# Editing a minibinder against a nucleotidyltransferase domain protein

The target was a polymerase beta nucleotidyltransferase domain-containing protein from a Candidatus Anoxychlamydiales bacterium, and the binder was a helical design of 94 residues.

Target sequence: MDKINIAKELILKEIPDVMAIYIFGSYASQTQGEKSDIDLAILHDKKISKEYLWNLSQKIATKVQLEIDLIDLLEASTVFAFQIINEGKLLYSSDEKNRAIYENSIDSMYLDLNEMRKDIIENIKKRKEVY

Starting binder: SNELLEDIKLLREYIKLNVPKDVAKKLEPYLEKAIKLAEKIGKPSYDREEMEKALDAFADKVVELIDNNPRIKKDVKDMIKRFAQLLKRMPPPN

In silico complex, binder last:
Amino acid sequence: MDKINIAKELILKEIPDVMAIYIFGSYASQTQGEKSDIDLAILHDKKISKEYLWNLSQKIATKVQLEIDLIDLLEASTVFAFQIINEGKLLYSSDEKNRAIYENSIDSMYLDLNEMRKDIIENIKKRKEVY
Amino acid sequence: SNELLEDIKLLREYIKLNVPKDVAKKLEPYLEKAIKLAEKIGKPSYDREEMEKALDAFADKVVELIDNNPRIKKDVKDMIKRFAQLLKRMPPPN
């Protein structure tokens, strides 16, 4: 009676060529309660329509009697994707090479973001200095 | 932690200090909309699709107003454009 395995199986049934499935949020951090939402993210080699993902999330929610948040990692922001891959847990992978390439790309983009944050902060400090 | 909200606020302050006032004024409504939406992250009222649309609209407006403006230094243009793109969704792989 594993609700996470039921969700995984339904995703695999509807998207049999999915590259990876991650769980994140309370279930990944082991802070979930009995009625906590299940937060899932998928990695696929092409964009999946938001309507299709929403319909799939509702199908899973009906089956497990919990709310489901189902995220397309290709549509996630850099910060959100970085959080999912680094704080979440991998439930399934069918293509480890391309998954690693994707994760390395997100990590690289997040490092770039951090360097730009540093540069912007330094510019603001410089601009606010007064003689 | 609401990194997106903090990043949008950081970009707003950078624009205020580095972009001509008339251009910064035109960008401000897009930044304010993005801030209001990002403040809802982690709350039931958060609308991810509206957040994505607001970030796209801001990035488009940056290109329209900043990209060919001779009054704005190249490094300032590059910073704003690149930072706005990093805040957006990852493009799909080819």

The site centered on a helical stretch of the target, where Leu113, Met116, Ile120, Ile121 and Ile124 formed a hydrophobic strip. Binder helix 1 covered part of it with Leu10, Tyr14 and Leu17, and helix 4 added Met79, Phe83 and Leu86. Salt bridges to target Asp112, Arg117 and Lys128 bordered this packing.

All structures and outcomes here were computed, and none was measured in a laboratory. Each variant was made from the parent sequence, meaning the best design so far, and edited residues always belong to the binder.

## Asp7Ala/Pro93Arg

Asp7 formed a salt bridge with target Arg117, while Pro93, in the binder's tail, had no lasting contact. The variant was predicted to bind much more weakly. The binder shifted, Ala7 only grazed target Leu113, and Arg93 met target Leu74. Binder Glu3 also lost its bridge to Arg117, so leaving that arginine unpaired may have been costly, although the tail edit could share the blame.

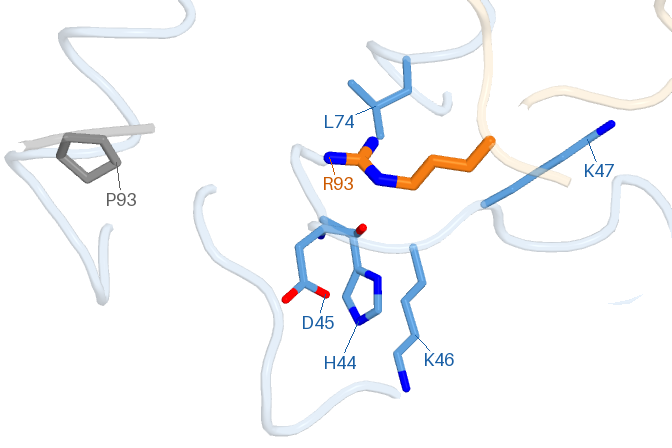
Pro93Arg near target Lys47 and Leu74, with the old binder laid onto the new pose, the old side chain gray, the new one orange and target residues blue. Each close-up shows one of several predicted models, with close polar atoms joined by dashes; the text goes by what most predictions agree on, which may be fewer bonds.

## Arg48Gln/Pro92Thr

Neither Arg48 in helix 3 nor Pro92 in the tail consistently touched the target. Predicted affinity was essentially unchanged, and the edits were not kept. Gln48 brushed target Lys50 and Glu75, and Thr92 brushed target Ser77, probably too lightly to matter.

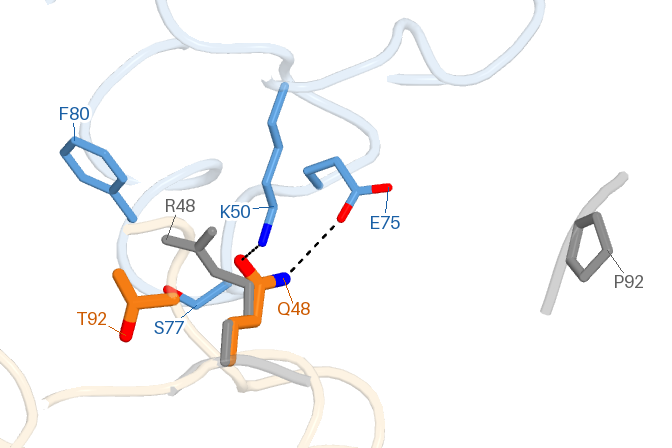
Arg48Gln/Pro92Thr with target Lys50, Glu75 and Ser77, the old binder laid onto the new pose.

## Leu10Met/Glu13Asp/Asn18Lys

Leu10 lay against target Arg117, Ile120 and Ile121. Glu13 touched target Ile124 and paired with Lys128, and Asn18 hydrogen-bonded to target Asn123 and Arg127. Together the edits were expected to reduce affinity. Met10 kept the leucine's partners, but Asp13 lost the salt bridge and Lys18 bonded only to Asn123. Aspartate, one carbon shorter than glutamate, may have lacked the reach.

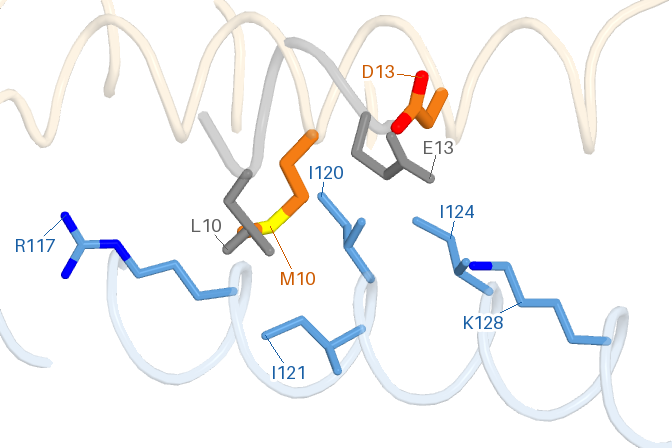
Leu10Met/Glu13Asp beside target Arg117, Ile120, Ile121, Ile124 and Lys128.

## Glu3Lys/Asn18Ile

Glu3 touched target Val79 and paired with Arg117, while Asn18 bonded to target Asn123 and Arg127. This combination was computed to be strongly unfavorable. No reliable binding arrangement emerged, so new contacts could not be read. A positive charge facing Arg117 and the removal of a hydrogen-bonding amide were both plausible causes.

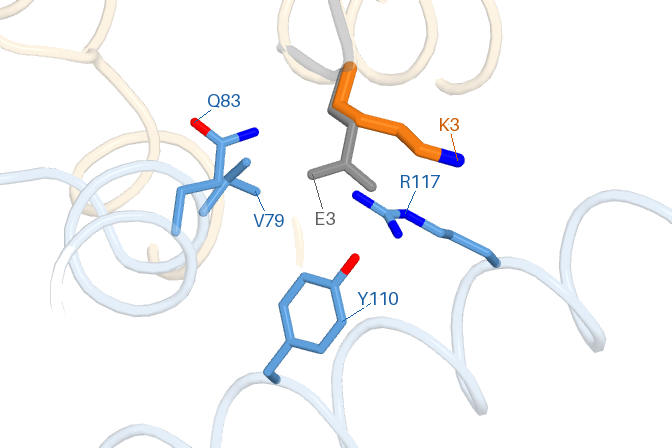
Glu3Lys near target Val79 and Arg117, the variant laid onto the earlier pose.

## Tyr14Thr/Glu52His

Tyr14 rested on target Ile120 and Asn123, whereas Glu52 in helix 3 had no regular partner. Predicted affinity was lower. Thr14 reached only Ile120, and His52 remained unengaged. Binder Leu10 and Met79 also lost some packing, suggesting that the aromatic ring had helped seat the surrounding side chains.

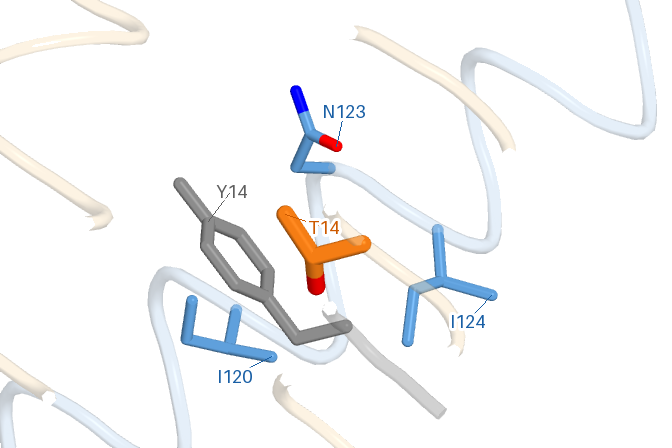
Tyr14Thr beside target Ile120, Asn123 and Ile124.

## Tyr14Lys/Leu87Phe/Pro93Arg

Of these residues, only Tyr14 had persistent contacts, with target Ile120 and Asn123. The edits were expected to hurt greatly, and the binder could not be placed with confidence. Lysine may have put a charge too near the hydrophobic strip, or Phe87 may have disturbed the binder's own packing. Pro93Arg could not be excluded either.

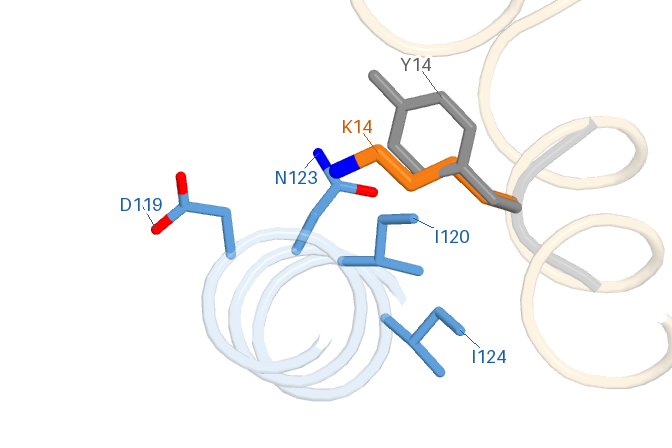
Tyr14Lys near target Ile120 and Asn123, the variant laid onto the earlier pose.

## Glu3Arg/Asn18Ala/Leu87Gln

Glu3 engaged target Val79 and Arg117, Asn18 bonded to target Asn123 and Arg127, and Leu87 had no steady partner on the target. Predicted affinity was far lower, again without a trustworthy complex. Both basic replacements of Glu3 were consistent with repulsion from Arg117, but both came with the loss of Asn18, leaving the cause unresolved.

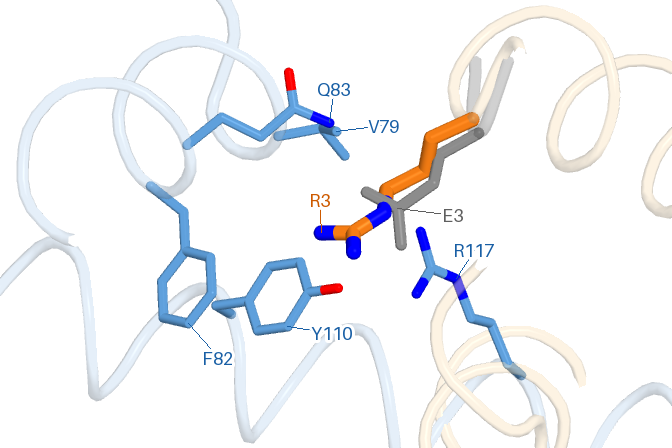
Glu3Arg near target Val79 and Arg117, the variant laid onto the earlier pose.

## Glu49Gln/Leu86His

Glu49 in helix 3 made no lasting contact, and Leu86 lay against target Asp112 and Leu113. The variant was predicted to bind more tightly and became the parent sequence. His86 kept both partners, reached target Met109 and hydrogen-bonded to Asp112, while Gln49 stayed unengaged. Although the edits were not separated, histidine offered a likely explanation: its ring can pack against nonpolar groups while donating a hydrogen bond to a carboxylate, which leucine cannot do.

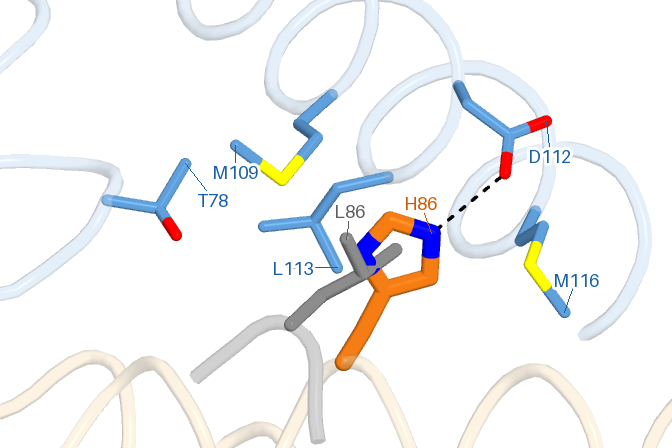
Leu86His among target Met109, Asp112 and Leu113.

## Glu13Arg/Arg82Tyr

Glu13 paired with target Lys128 and touched Ile124, while Arg82 paired with target Asp112 and touched Met116. Replacing them was computed to be unfavorable. The new side chains kept the packing but neither salt bridge, and Arg13 brought a positive charge close to Lys128. Binder His86 also lost its hold on Asp112. Poorer charge matching was the probable cause.

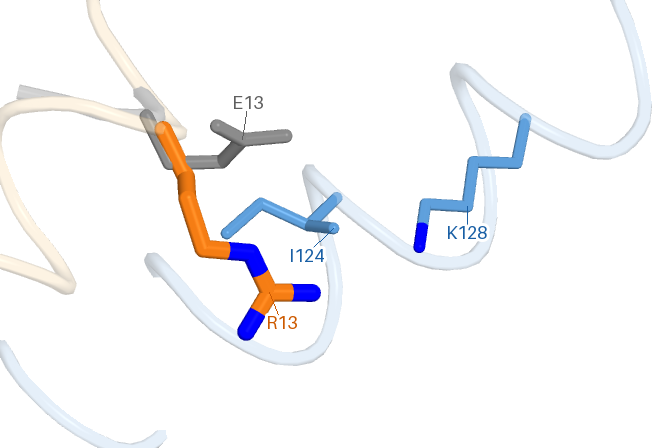
Glu13Arg beside target Ile124 and Lys128.

## Glu13Asp/His86Tyr

Glu13 engaged target Ile124 and Lys128, and His86 contacted target Met109, Asp112 and Leu113. These edits were expected to reduce affinity. Tyr86 preserved the hydrogen bond to Asp112 and exchanged Leu113 for target Met116. Asp13 again lost the salt bridge and scarcely reached Ile124, supporting a need for length there without clearing the tyrosine.

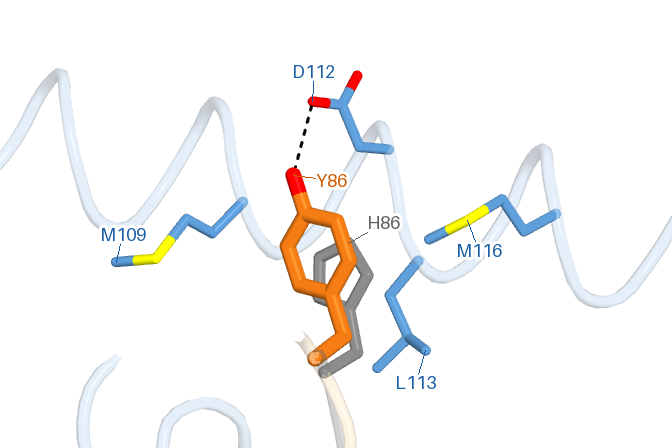
His86Tyr among target Met109, Asp112, Leu113 and Met116.

## Leu17Val/Met79Trp

Leu17 lay against target Ile124 and Arg127, with a backbone hydrogen bond to the latter, and Met79 covered target Met116 and Ile120. The variant was predicted to bind far more weakly. Both replacements retained those packing partners, but the binder shifted, the backbone bond disappeared, and binder Phe83 parted from target Leu113. A bulky tryptophan and a short valine, which suits helices poorly, may have altered how the helices sat.

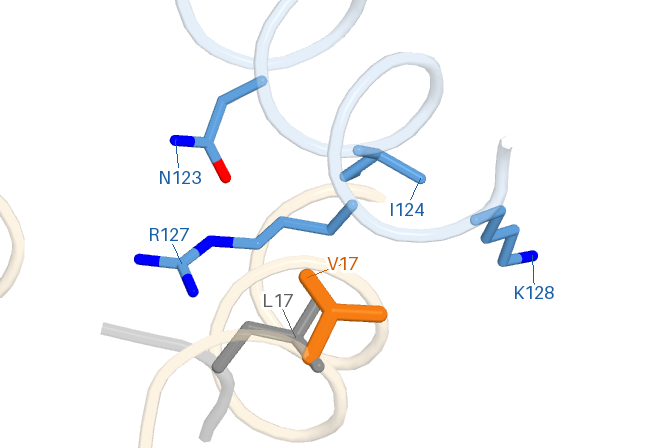
Leu17Val beside target Ile124, Arg127 and Lys128.

## Glu52Lys/Arg71Ser/Pro91Val

Glu52 and the loop residue Arg71 had no regular target partners, and Pro91 grazed target Ser77. Predicted affinity was lower. None of the new residues held a contact, while binder Arg48 and Arg89 lost hydrogen bonds to the backbone of target Glu75 and Thr78, respectively. The effect seemed indirect, perhaps because the tail loosened without its rigid proline.

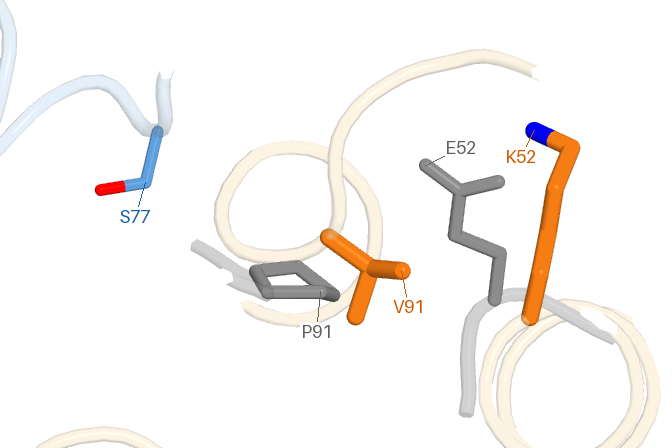
Pro91Val and Glu52Lys, shown with target Ser77.

## Pro70Lys/Pro93Asn

Both prolines sat in loops without sustained target contact. Their replacement was expected to enhance affinity, and both edits entered the parent sequence. Lys70 found no partner and Asn93 only brushed target Glu75, so the contacts did not explain the gain.

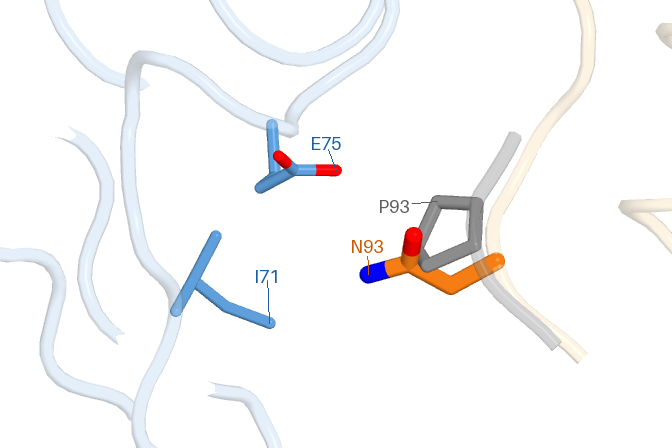
Pro93Asn near target Ile71 and Glu75.

## Asp7Phe/Arg48Trp/Asn93Gly

Asp7 paired with target Arg117. Arg48 now sat near target Lys50 and bonded to the backbone of Glu75, which binder Asn93 grazed. The edits were computed to be highly unfavorable. In a shifted complex, Phe7 lay on target Leu113 and Arg117, Gly93 had no partner, and Trp48 occupied a different patch that included target Phe24, Ile71 and Phe80. The added aromatic packing apparently did not repay the lost polar interactions.

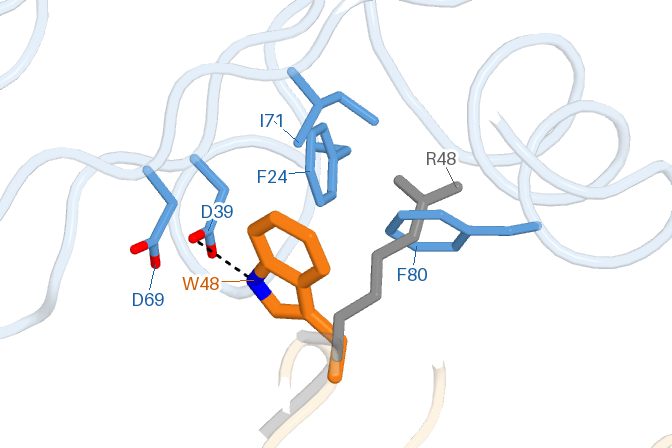
Arg48Trp among target Phe24, Asp39, Asp69, Ile71 and Phe80, the old binder laid onto the new pose.

## Gln49Glu/Glu52Lys/Met90Leu

Gln49 and Glu52 lacked steady contacts, while Met90 lightly touched target Ser77, Val79, Leu113 and Arg117. Predicted affinity was higher, and this variant became the parent sequence. The restored Glu49 formed a salt bridge with target Lys50, Lys52 formed another with target Glu75, and Leu90 settled on target Leu113.

Complementary charges and firmer packing could both have contributed. Glu49 and Lys52 had each appeared earlier without forming these bridges, so their value probably depended on the surrounding sequence.

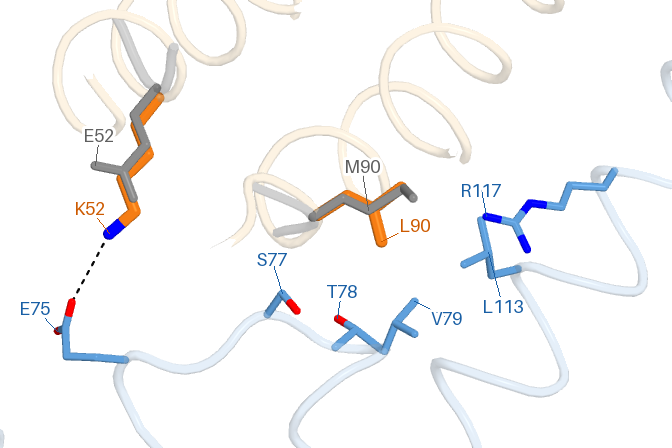
Met90Leu and Glu52Lys with target Glu75, Ser77, Leu113 and Arg117.

## Arg71Ser/Pro91Thr

Arg71 had no target partner, and Pro91 skimmed target Ser77. This pair was expected to hurt considerably. Contacts at the edited positions looked much the same, yet binder Lys52 lost its bridge to target Glu75, and binder Leu10 and His86 each lost a packing partner. Both variants that changed Arg71 and Pro91 together fared poorly, suggesting a structural role for at least one.

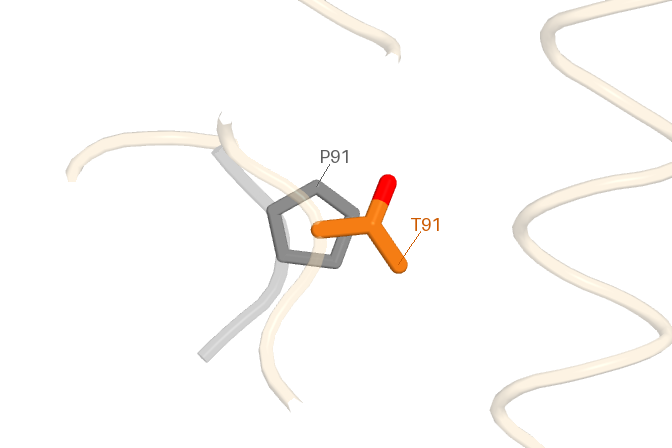
Pro91Thr, with no target residue near enough to draw.

## Ile66Phe/Ile72Val/Pro91Thr

Ile66 in helix 3 and Ile72 in the following loop made no lasting target contact, while Pro91 grazed target Ser77. The variant was predicted to bind more weakly. Its contacts were unchanged and offered no explanation, though it shared the loss of Pro91 with other unfavorable variants.

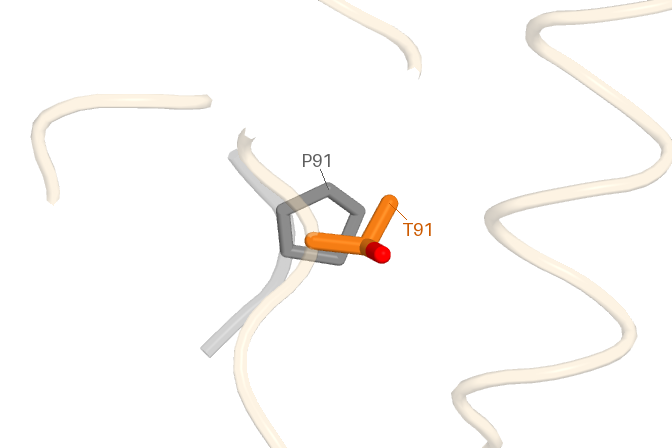
Pro91Thr in this variant, with no target residue within drawing range.

## Leu10Thr/Leu17Met/Phe83Leu

Leu10 covered target Ile120, Ile121 and Ile124, Leu17 met target Ile124 and Arg127, and Phe83 spanned target Leu113, Met116, Arg117 and Ile120. The edits were expected to reduce affinity sharply. Thr10 retained only Ile120, Met17 moved to target Ile120 and Asn123, and Leu83 gained target Met109 but lost Arg117 and Ile120. Smaller side chains at positions 10 and 83 probably left the strip poorly covered.

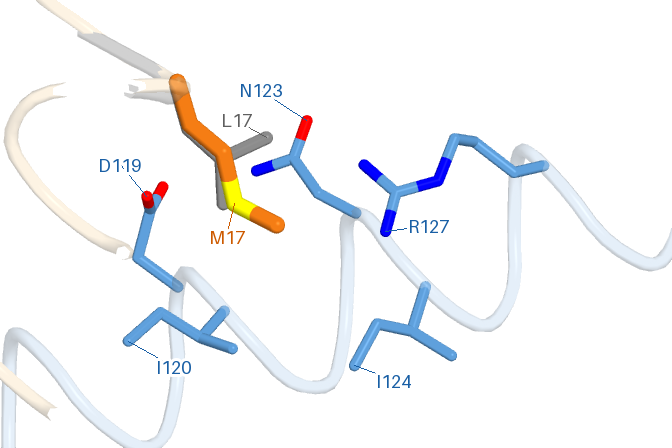
Leu17Met near target Ile120, Asn123, Ile124 and Arg127, the old binder laid onto the new pose.

## Lys40Glu/Ile72Val

Neither Lys40 in helix 2 nor Ile72 regularly touched the target. The edits were computed to be roughly neutral and were not retained. The new residues also stayed unengaged, and the loss of binder Glu13's packing against target Lys128 and of one hydrogen bond to target Thr78 seemed to cost little.

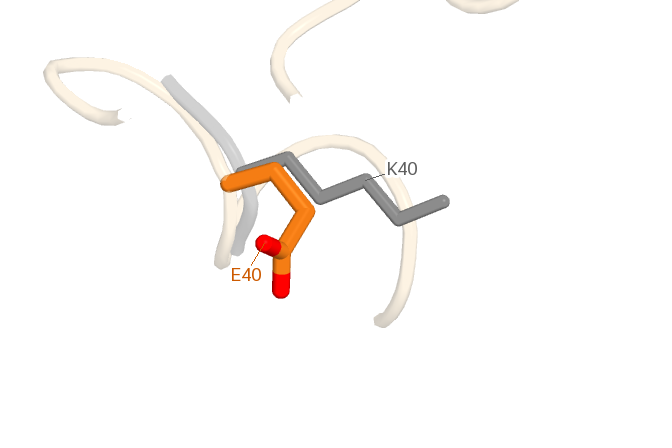
Lys40Glu, with no target residue close enough to show.

## The final design

The best design carried Glu52Lys/Pro70Lys/Leu86His/Met90Leu/Pro93Asn, with position 49 back at its original glutamate. Its interface was modelled with confidence, and its predicted affinity was far higher than that of the starting binder.

Final binder: SNELLEDIKLLREYIKLNVPKDVAKKLEPYLEKAIKLAEKIGKPSYDREEMKKALDAFADKVVELIDNNKRIKKDVKDMIKRFAQHLKRLPPNN

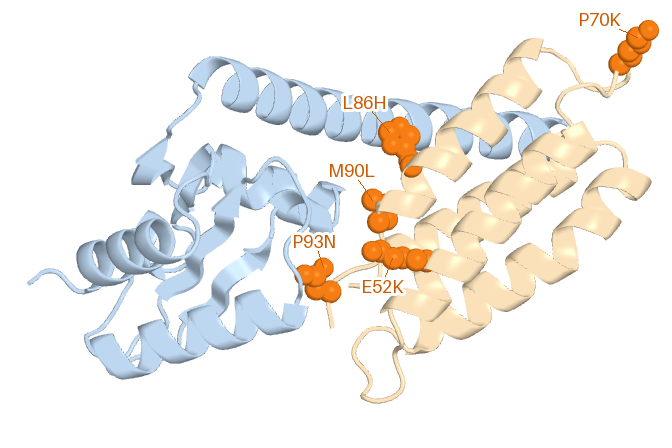
The final complex, with the target pale blue, the binder pale orange and side chains that differ from the start as orange spheres.

## What this target wants from a binder

The predictions favored close coverage of the target's hydrophobic strip by binder Leu10, Tyr14, Leu17, Met79 and Phe83, with Leu90 against target Leu113. That meant aromatic rings at positions 14 and 83 and medium-sized nonpolar side chains at the others. At binder position 86, they favored a histidine that could both pack and hydrogen-bond to target Asp112.

Around the strip, the preferred binder matched the target's charges: acids at positions 3 and 7 for target Arg117, a glutamate at 13 long enough to reach target Lys128, and arginine at 82 for target Asp112. Helix 3 added Glu49 for target Lys50 and Lys52 for target Glu75, while binder Asn18 supplied an amide for target Asn123.

The predictions disfavored variants that removed or reversed the charges at binder positions 3, 7, 13 and 82, shrank the central packing residues, introduced tryptophan at 48 or 79, or replaced Pro91. Because every variant combined edits, these preferences were better supported as a pattern than at any single position.